Engineer: The target is Mini-ribonuclease 3 from a Clostridia bacterium: MENKEINSLSPLVWAYLGDAVFELMVRAHLVRQGWQKLEDLHRQTTALVNAGAQADLLQSLHGFLSVDEEDLVRRGRNMKSQVPKNISMGEYRLSTGFEALLGYLYLSGKQERLAEIFAYLLEVRGHEK

The starting nanobody, numbered sequentially along its chain, is: QVQLVESGGGLVQAGGSLRLSCAASGILFRYYSMGWYRQAPGKERELVAGITDGRGNTYYADSVKGRFTISRDNAKNTVYLQMNSLKPEDTAVYYCAAEMGVVLPVRYWGQGTQVTVSS

The two are predicted to dock like this:
């Protein structure tokens, strides 16, 4: 897509796509780590892709994102939407900002940047144990 | 800037051994799958051996299974290919590759190292 077309989309549309992009990245990563039981794969995936986990991951990106990328996050966070039950408003807005960033980068063809961000997030998560 | 630098190639007699190394920089190496590929003149580049990130599961082409061993050292950002019982058919340029094993078609290539196996 041309950048002009991408910028005309709602940040909620970016987040819609980013949700799928991140989940696929996580699932592919876990499969490549050699997990064999579906129950373990589902549990590990859910632990990383839930709104609270995404909010924490977004905060770990502080200082790693460019000014333009921080703006994408902010635009996703500021969208009004109905919060799903069992999720705080703050966590949901942060997770939407995180997903909007990833969706925008995917639509823009920024594949190396997505890989760089994902590797960084895996590194930060590994240190938390 | 991502760099993959191969070393250890050379001329060796059939039945001999070589050990290839590939040093990576500019990536978080432990989160990339690594592979060795080879290309003989007039042929397509083919996968020889691969090793995943994380648990380090390995894969080998049938033509090298039992003779070649891939390994990695994440502390040194380096992947190795131990090549034993070399045959003239193993003659090729050997390339190191790093891949992010996700939806993204991100793959980095080294410049290659020549392996020549003489009769």

Analyst: All structures and outcomes here come from computation, not from experimental measurement.

Engineer: The first trial is M100F+V102F, in the binder's CDR3. M100 rests against target A115 and A119, and V102 against target M25. What's the binding verdict?

Analyst: Favorable: stronger predicted binding, so this becomes the incumbent. F100 lies against target A115 and F118, while F102 only grazes target R32. An aromatic ring at 100 may suit that nonpolar helical surface, though the gain belongs to the pair.

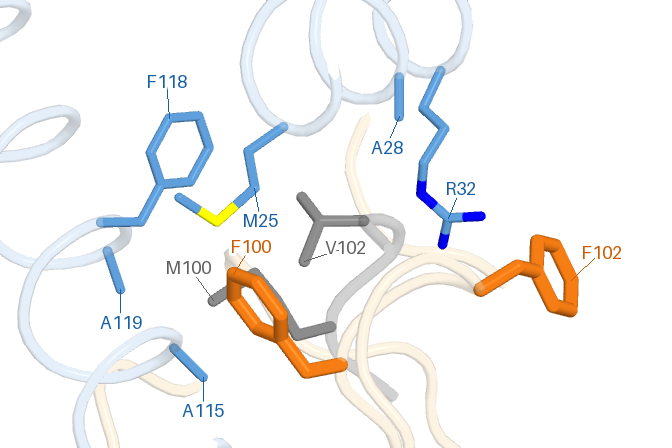
M100F+V102F near target M25, R32, A115, F118 and A119, with old side chains gray, new ones orange and target residues blue. Dashes in these pictures mark polar contacts in a single prediction; some don't hold up in repeat predictions, and the text doesn't count them.

Engineer: G54K+G101V changes glycines in CDR2 and CDR3. Both lightly touch target R32, and G54 also brushes target Q33. Is it beneficial, detrimental or neutral?

Analyst: Strongly detrimental in the prediction, so the incumbent stays. No reliable bound arrangement emerges. Lysine may be repelled by target R32, or either loop may lack room for its new side chain.

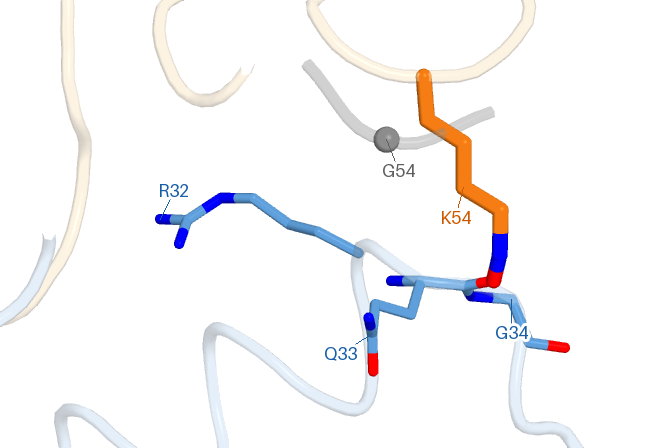
G54K beside target R32, Q33 and G34.

Engineer: In D53E+G101P, CDR2's D53 starts with a salt bridge to target R32, which G101 just grazes. Does this weaken the interaction?

Analyst: No, the modelled interaction tightens greatly, and both replacements are carried forward. E53 keeps the bridge, and both it and P101 press against target R32. Binder F102 now meets target H29, F118 and L122, while binder R55 leaves target Q33 and G34. The longer acid and a stiffer CDR3 may together seat F102 better.

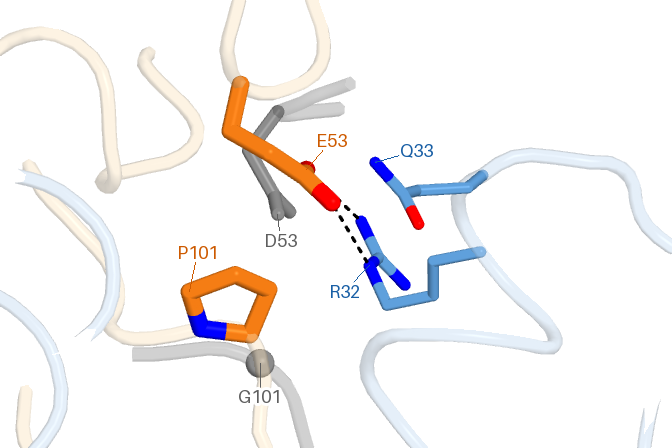
D53E+G101P beside target R32 and Q33.

Engineer: Next is R30K+Y108R. CDR1's R30 has only a glancing contact with target E123, and CDR3's Y108 leans on target E112. In what direction, if any, does binding move?

Analyst: Sharply downward, by prediction, and neither replacement is kept. Positive side chains near glutamates look reasonable, but there is no dependable complex to inspect. Losing the tyrosine ring's packing is one possible cost.

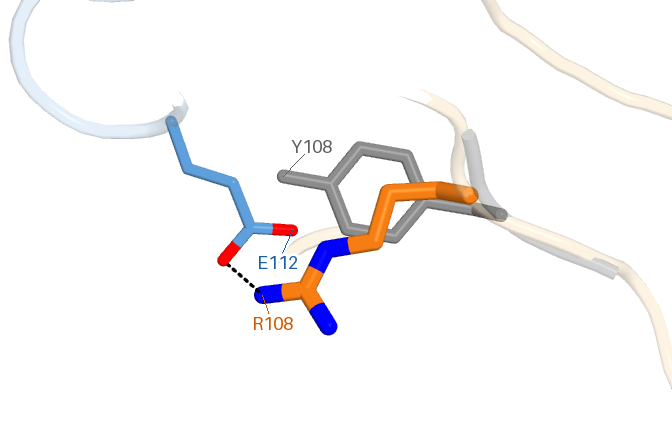
Y108R beside target E112.

Engineer: CDR1's S33 hydrogen-bonds to target R32, and binder Y108 still lies against target E112. Does S33Q+Y108N leave affinity intact?

Analyst: No, predicted affinity drops steeply, and the incumbent stands. The binder cannot be placed with confidence. Glutamine may be too long for serine's place beside target R32, and asparagine offers less packing surface than tyrosine.

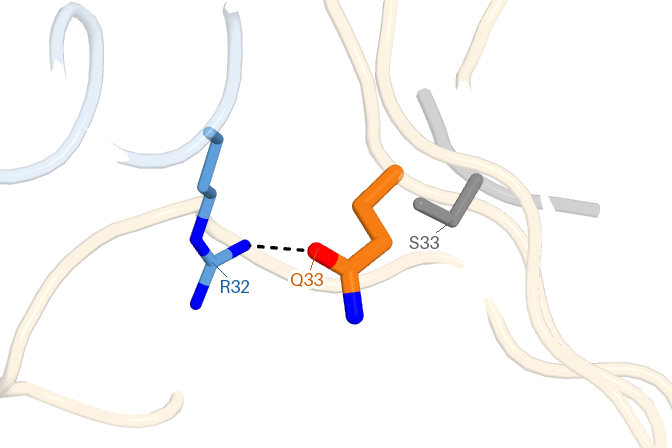
S33Q beside target R32.

Engineer: CDR1's Y31 contacts target A119, L122 and E123, hydrogen-bonding to that glutamate's side chain and backbone. Binder P101 sits against target R32. What's the verdict on Y31K+P101R?

Analyst: Unfavorable: much weaker computed binding, so the pair is dropped. With no trustworthy complex, the cause is an inference. Lysine lacks tyrosine's ring and hydroxyl, while arginine frees the loop and brings positive charge close to target R32.

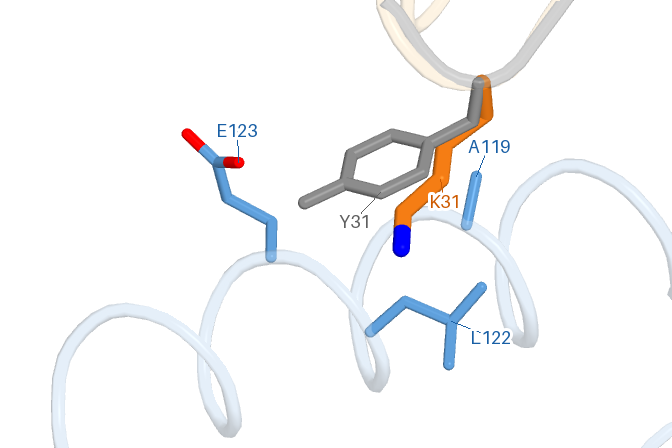
Y31K, laid onto the earlier design's pose, near target A119, L122 and E123.

Engineer: T52D+R55Q lies in CDR2. T52 hardly reaches target R32, and R55 has no lasting target contact. Which label fits: beneficial, detrimental or neutral?

Analyst: Beneficial, as predicted binding improves, and this is the new incumbent. D52 forms a salt bridge with target R32, while Q55 makes no persistent contact. The bridge is a plausible reason, but removing a positive charge from the same loop may also help.

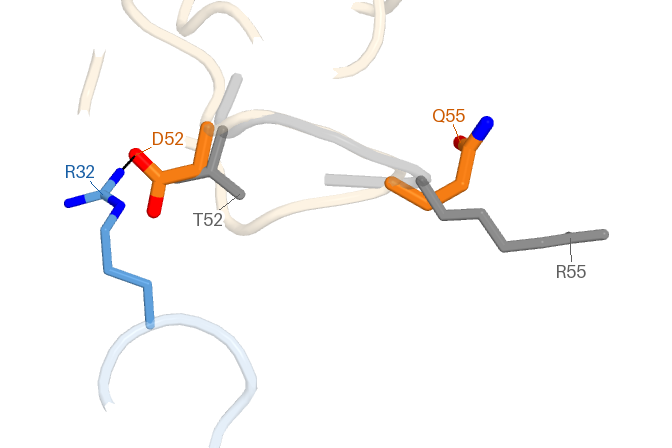
T52D+R55Q with target R32.

Engineer: CDR1's L28 touches target A119 and Y120, and binder F102 nestles among target H29, R32, F118 and L122. Does L28T+F102V weaken the interaction?

Analyst: Yes, it greatly weakens the predicted interaction, and the incumbent holds. No convincing binding mode appears. Both replacements shrink nonpolar side chains. Valine occupies 102 in the starting design, but probably cannot span the surface that phenylalanine now covers.

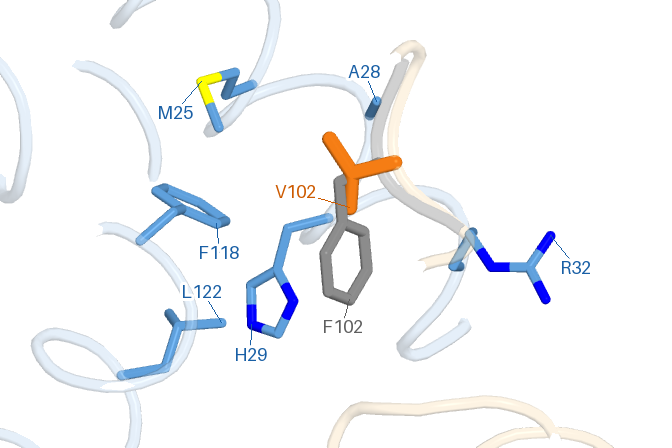
F102V among target H29, R32, F118 and L122.

Engineer: F100L+F102Y changes the binder ring lying on target A115 and F118, and the one among target H29, R32, F118 and L122. Which way does binding go, if it moves?

Analyst: Far downward in the prediction, so both phenylalanines stay. The bound position is uncertain. Leucine may fit target F118 less well than a flat ring does, and tyrosine's hydroxyl may lack room or a partner.

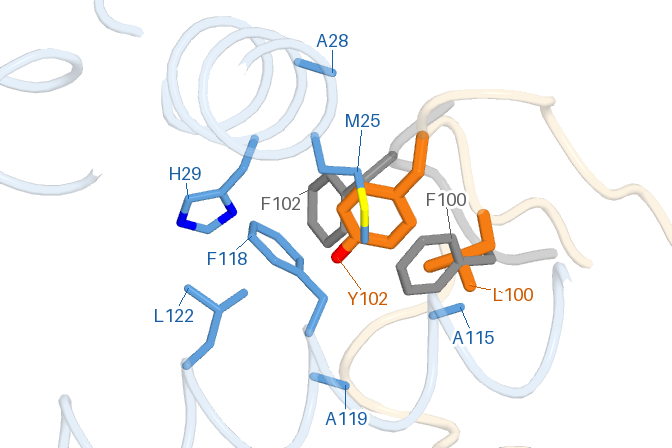
F100L+F102Y near target H29, A115, F118 and L122.

Engineer: F100Q+F102V alters the same binder rings, which share contact with target F118. Is affinity preserved?

Analyst: No, expected affinity falls a long way, and the incumbent is unchanged. This variant has no well-defined placement either. A polar amide at 100 and a short branch at 102 probably leave the nonpolar patch around target F118 poorly covered.

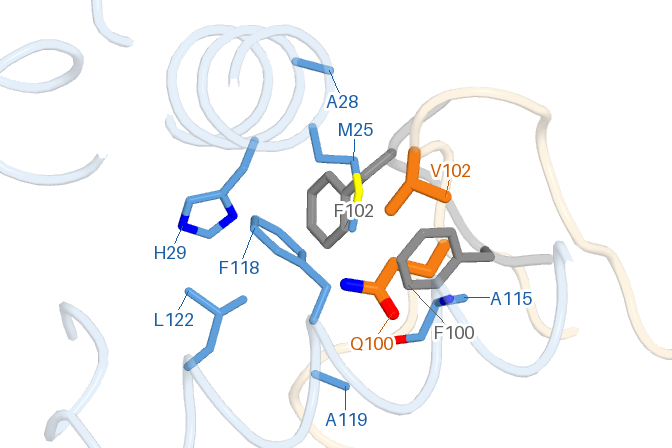
F100Q+F102V near target H29, A115, F118 and L122.

Engineer: Consider F102L+P105G. Binder F102 meets target H29, R32, F118 and L122, and CDR3's P105 rests on target Q111. What's the binding verdict?

Analyst: Unfavorable: weaker predicted binding, so it is not adopted. L102 touches target A28, H29 and F118, and G105 has no stable contact. Binder R30 loses the salt bridge it makes to target E123 in the incumbent, and binder V103 leaves target M25. Leucine seems a partial substitute for the ring, and glycine may loosen the loop.

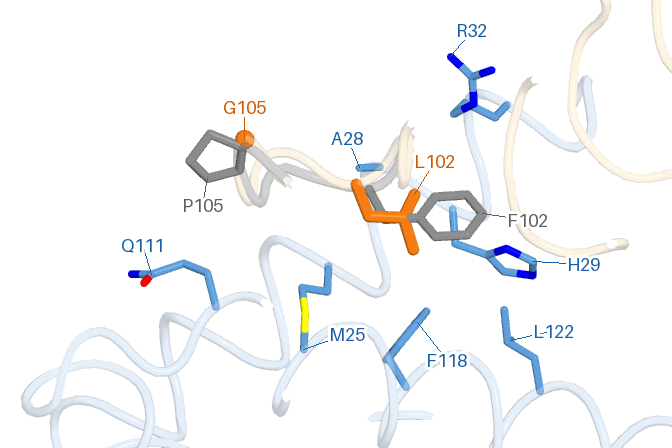
F102L+P105G near target A28, H29, Q111, F118 and L122.

Engineer: In CDR1, L28 lies against target A119 and Y120, and R30 pairs with target E123. Is L28Y+R30T beneficial, detrimental or neutral?

Analyst: Detrimental to modelled binding, and the incumbent remains. Y28 keeps leucine's contacts and also reaches target F64 and E123. However, T30 makes no lasting contact, and binder Y31 loses its hydrogen bonds to target E123. The added packing apparently does not repay the lost polar interactions.

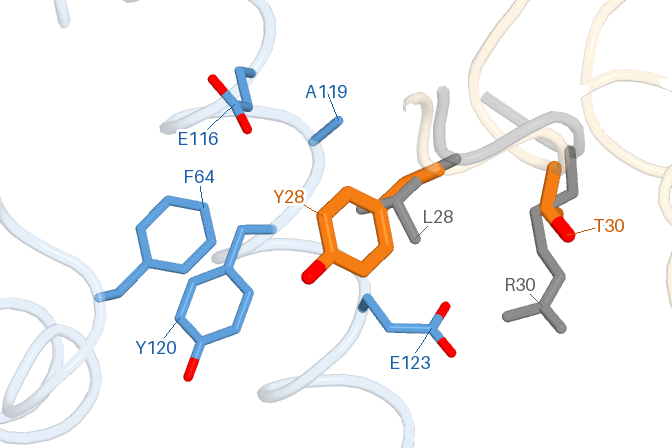
L28Y+R30T near target F64, A119, Y120 and E123.

Engineer: Binder Y31 lies along target A119, L122 and E123, hydrogen-bonding to the last, while binder F100 covers target A115 and F118. Does Y31F+F100L weaken the interaction?

Analyst: Yes, the computed interaction is much weaker, and the pair is set aside. No reliable complex shows what changes. Phenylalanine lacks the hydrogen-bonding hydroxyl and leucine lacks the ring, so either loss could matter.

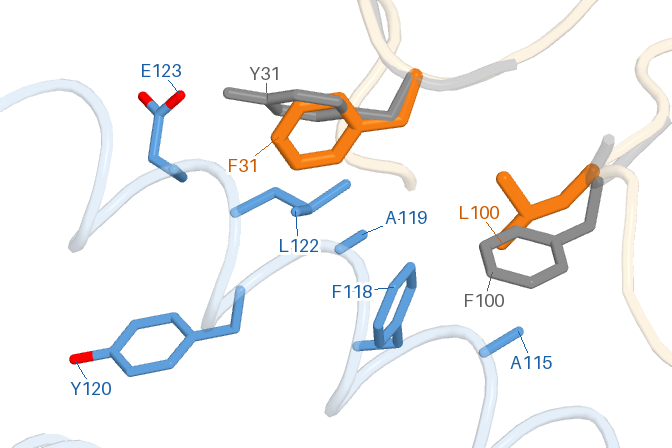
Y31F+F100L, laid onto the earlier design's pose, near target A115, F118, A119, L122 and E123.

Engineer: Y31F+Y32F stays within CDR1. Y31 has that same hold on target A119, L122 and E123, while Y32 only skims target A115. In what direction, if any, does binding move?

Analyst: Steeply downward, by prediction, so both tyrosines stay. F31 retains the packing but loses the hydrogen bonds to target E123, and F32 has no steady partner on the target. That suggests the Y31 hydroxyl matters, although a role for binder Y32 cannot be excluded.

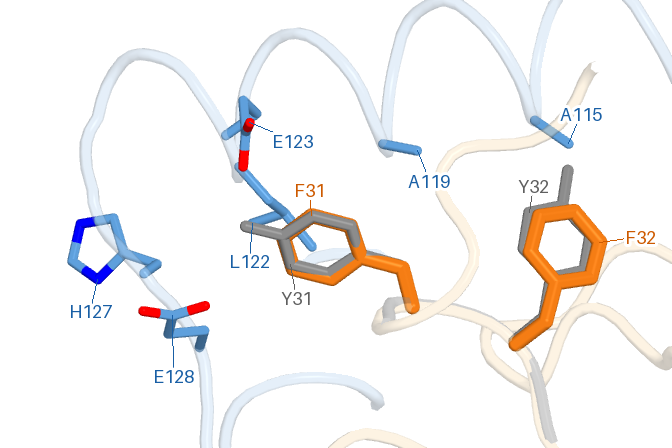
Y31F+Y32F near target A115, A119, L122 and E123.

Engineer: Binder R30 bridges to target E123, and binder F102 sits among target H29, R32, F118 and L122. Does R30K+F102W leave affinity intact?

Analyst: No, predicted affinity drops heavily, and the incumbent stands. Yet K30 keeps the salt bridge, and W102 contacts target A28, H29, F118 and L122, with a hydrogen bond to H29. Packing against target R32 is lost, but the contacts do not readily explain so large a fall.

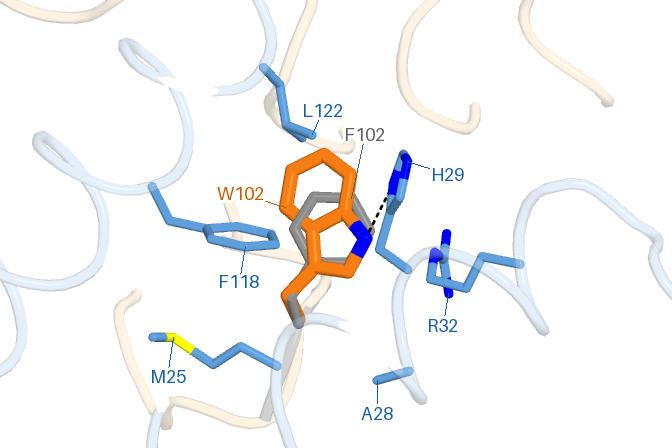
F102W among target A28, H29, R32, F118 and L122.

Engineer: F102N+L104F changes that same ring between target H29, R32, F118 and L122, along with CDR3's L104, which touches target M25, L114 and A115. What's the verdict?

Analyst: Unfavorable: far weaker modelled binding, and neither is retained. N102 shifts to target M25, touching it and hydrogen-bonding to its backbone. F104 contacts target V21, M25, Y106, Q111 and L114. Elsewhere in the binder, F100 gains target A119, but V103 loses target M25 and P105 loses target Q111. The loop seems to rearrange without making up for the missing ring at 102.

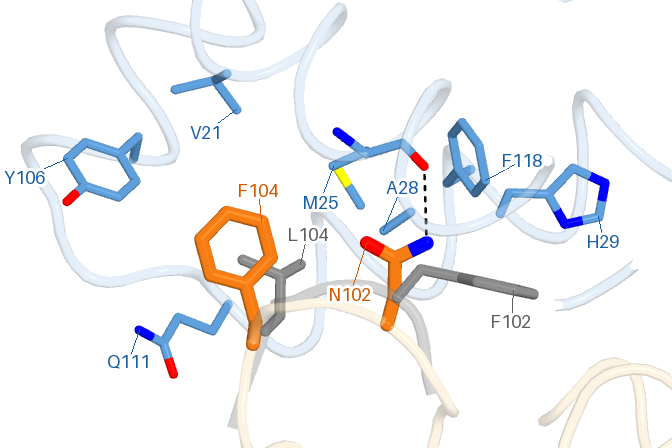
F102N+L104F near target V21, M25, H29, Y106, Q111 and F118.

Engineer: In CDR3, F100 rests on target A115 and F118, and V103 on target L24 and M25. Choose a label for F100Y+V103L: beneficial, detrimental or neutral.

Analyst: Highly detrimental in the prediction, leaving the incumbent in place. The variant finds no credible seat on the target. The fit here may be too close for an added hydroxyl or a longer aliphatic side chain.

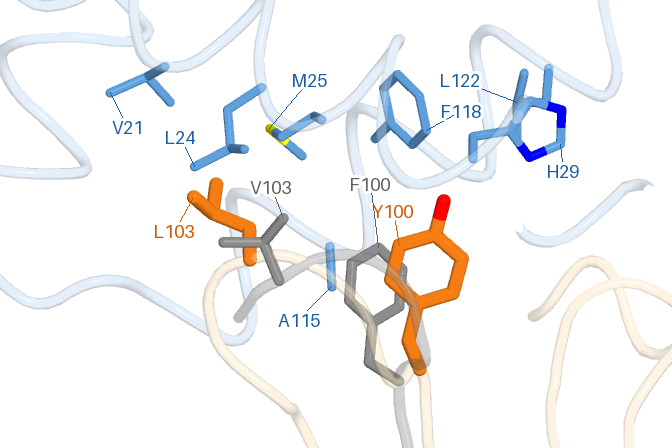
F100Y+V103L near target L24, M25, A115 and F118.

Engineer: Which design is best overall?

Analyst: The one carrying T52D+D53E+R55Q+M100F+G101P+V102F. It is predicted to bind far better than the start, and its interface is modelled with confidence: QVQLVESGGGLVQAGGSLRLSCAASGILFRYYSMGWYRQAPGKERELVAGIDEGQGNTYYADSVKGRFTISRDNAKNTVYLQMNSLKPEDTAVYYCAAEFPFVLPVRYWGQGTQVTVSS

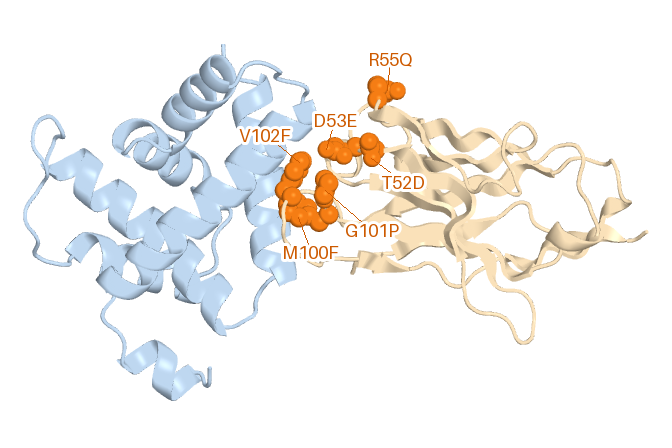
The whole final complex, with the target pale blue, the binder pale orange and side chains that differ from the start as orange spheres.

Engineer: What does this target want from a binder?

Analyst: The predictions favor surrounding target R32 with acids at binder positions 52 and 53, a small hydrogen-bonding serine at 33 and proline at 101. They also favor phenylalanines at binder 100 and 102, covering the helical surface around target H29, A115, F118 and L122. Binder V103, L104, P105, V106 and Y108 extend the packing across target L24, M25, Q111, E112 and L114. In CDR1, the preferred set is leucine at 28 for nonpolar contact, with arginine at 30 and tyrosine at 31 engaging target E123.

They disfavor designs that add positive charge near target R32, give up the hydrogen bonds to target E123, remove the ring at binder 108, or change the size or polarity of the phenylalanines at binder 100 and 102. Because the replacements come in pairs, each preference at a single position remains an inference.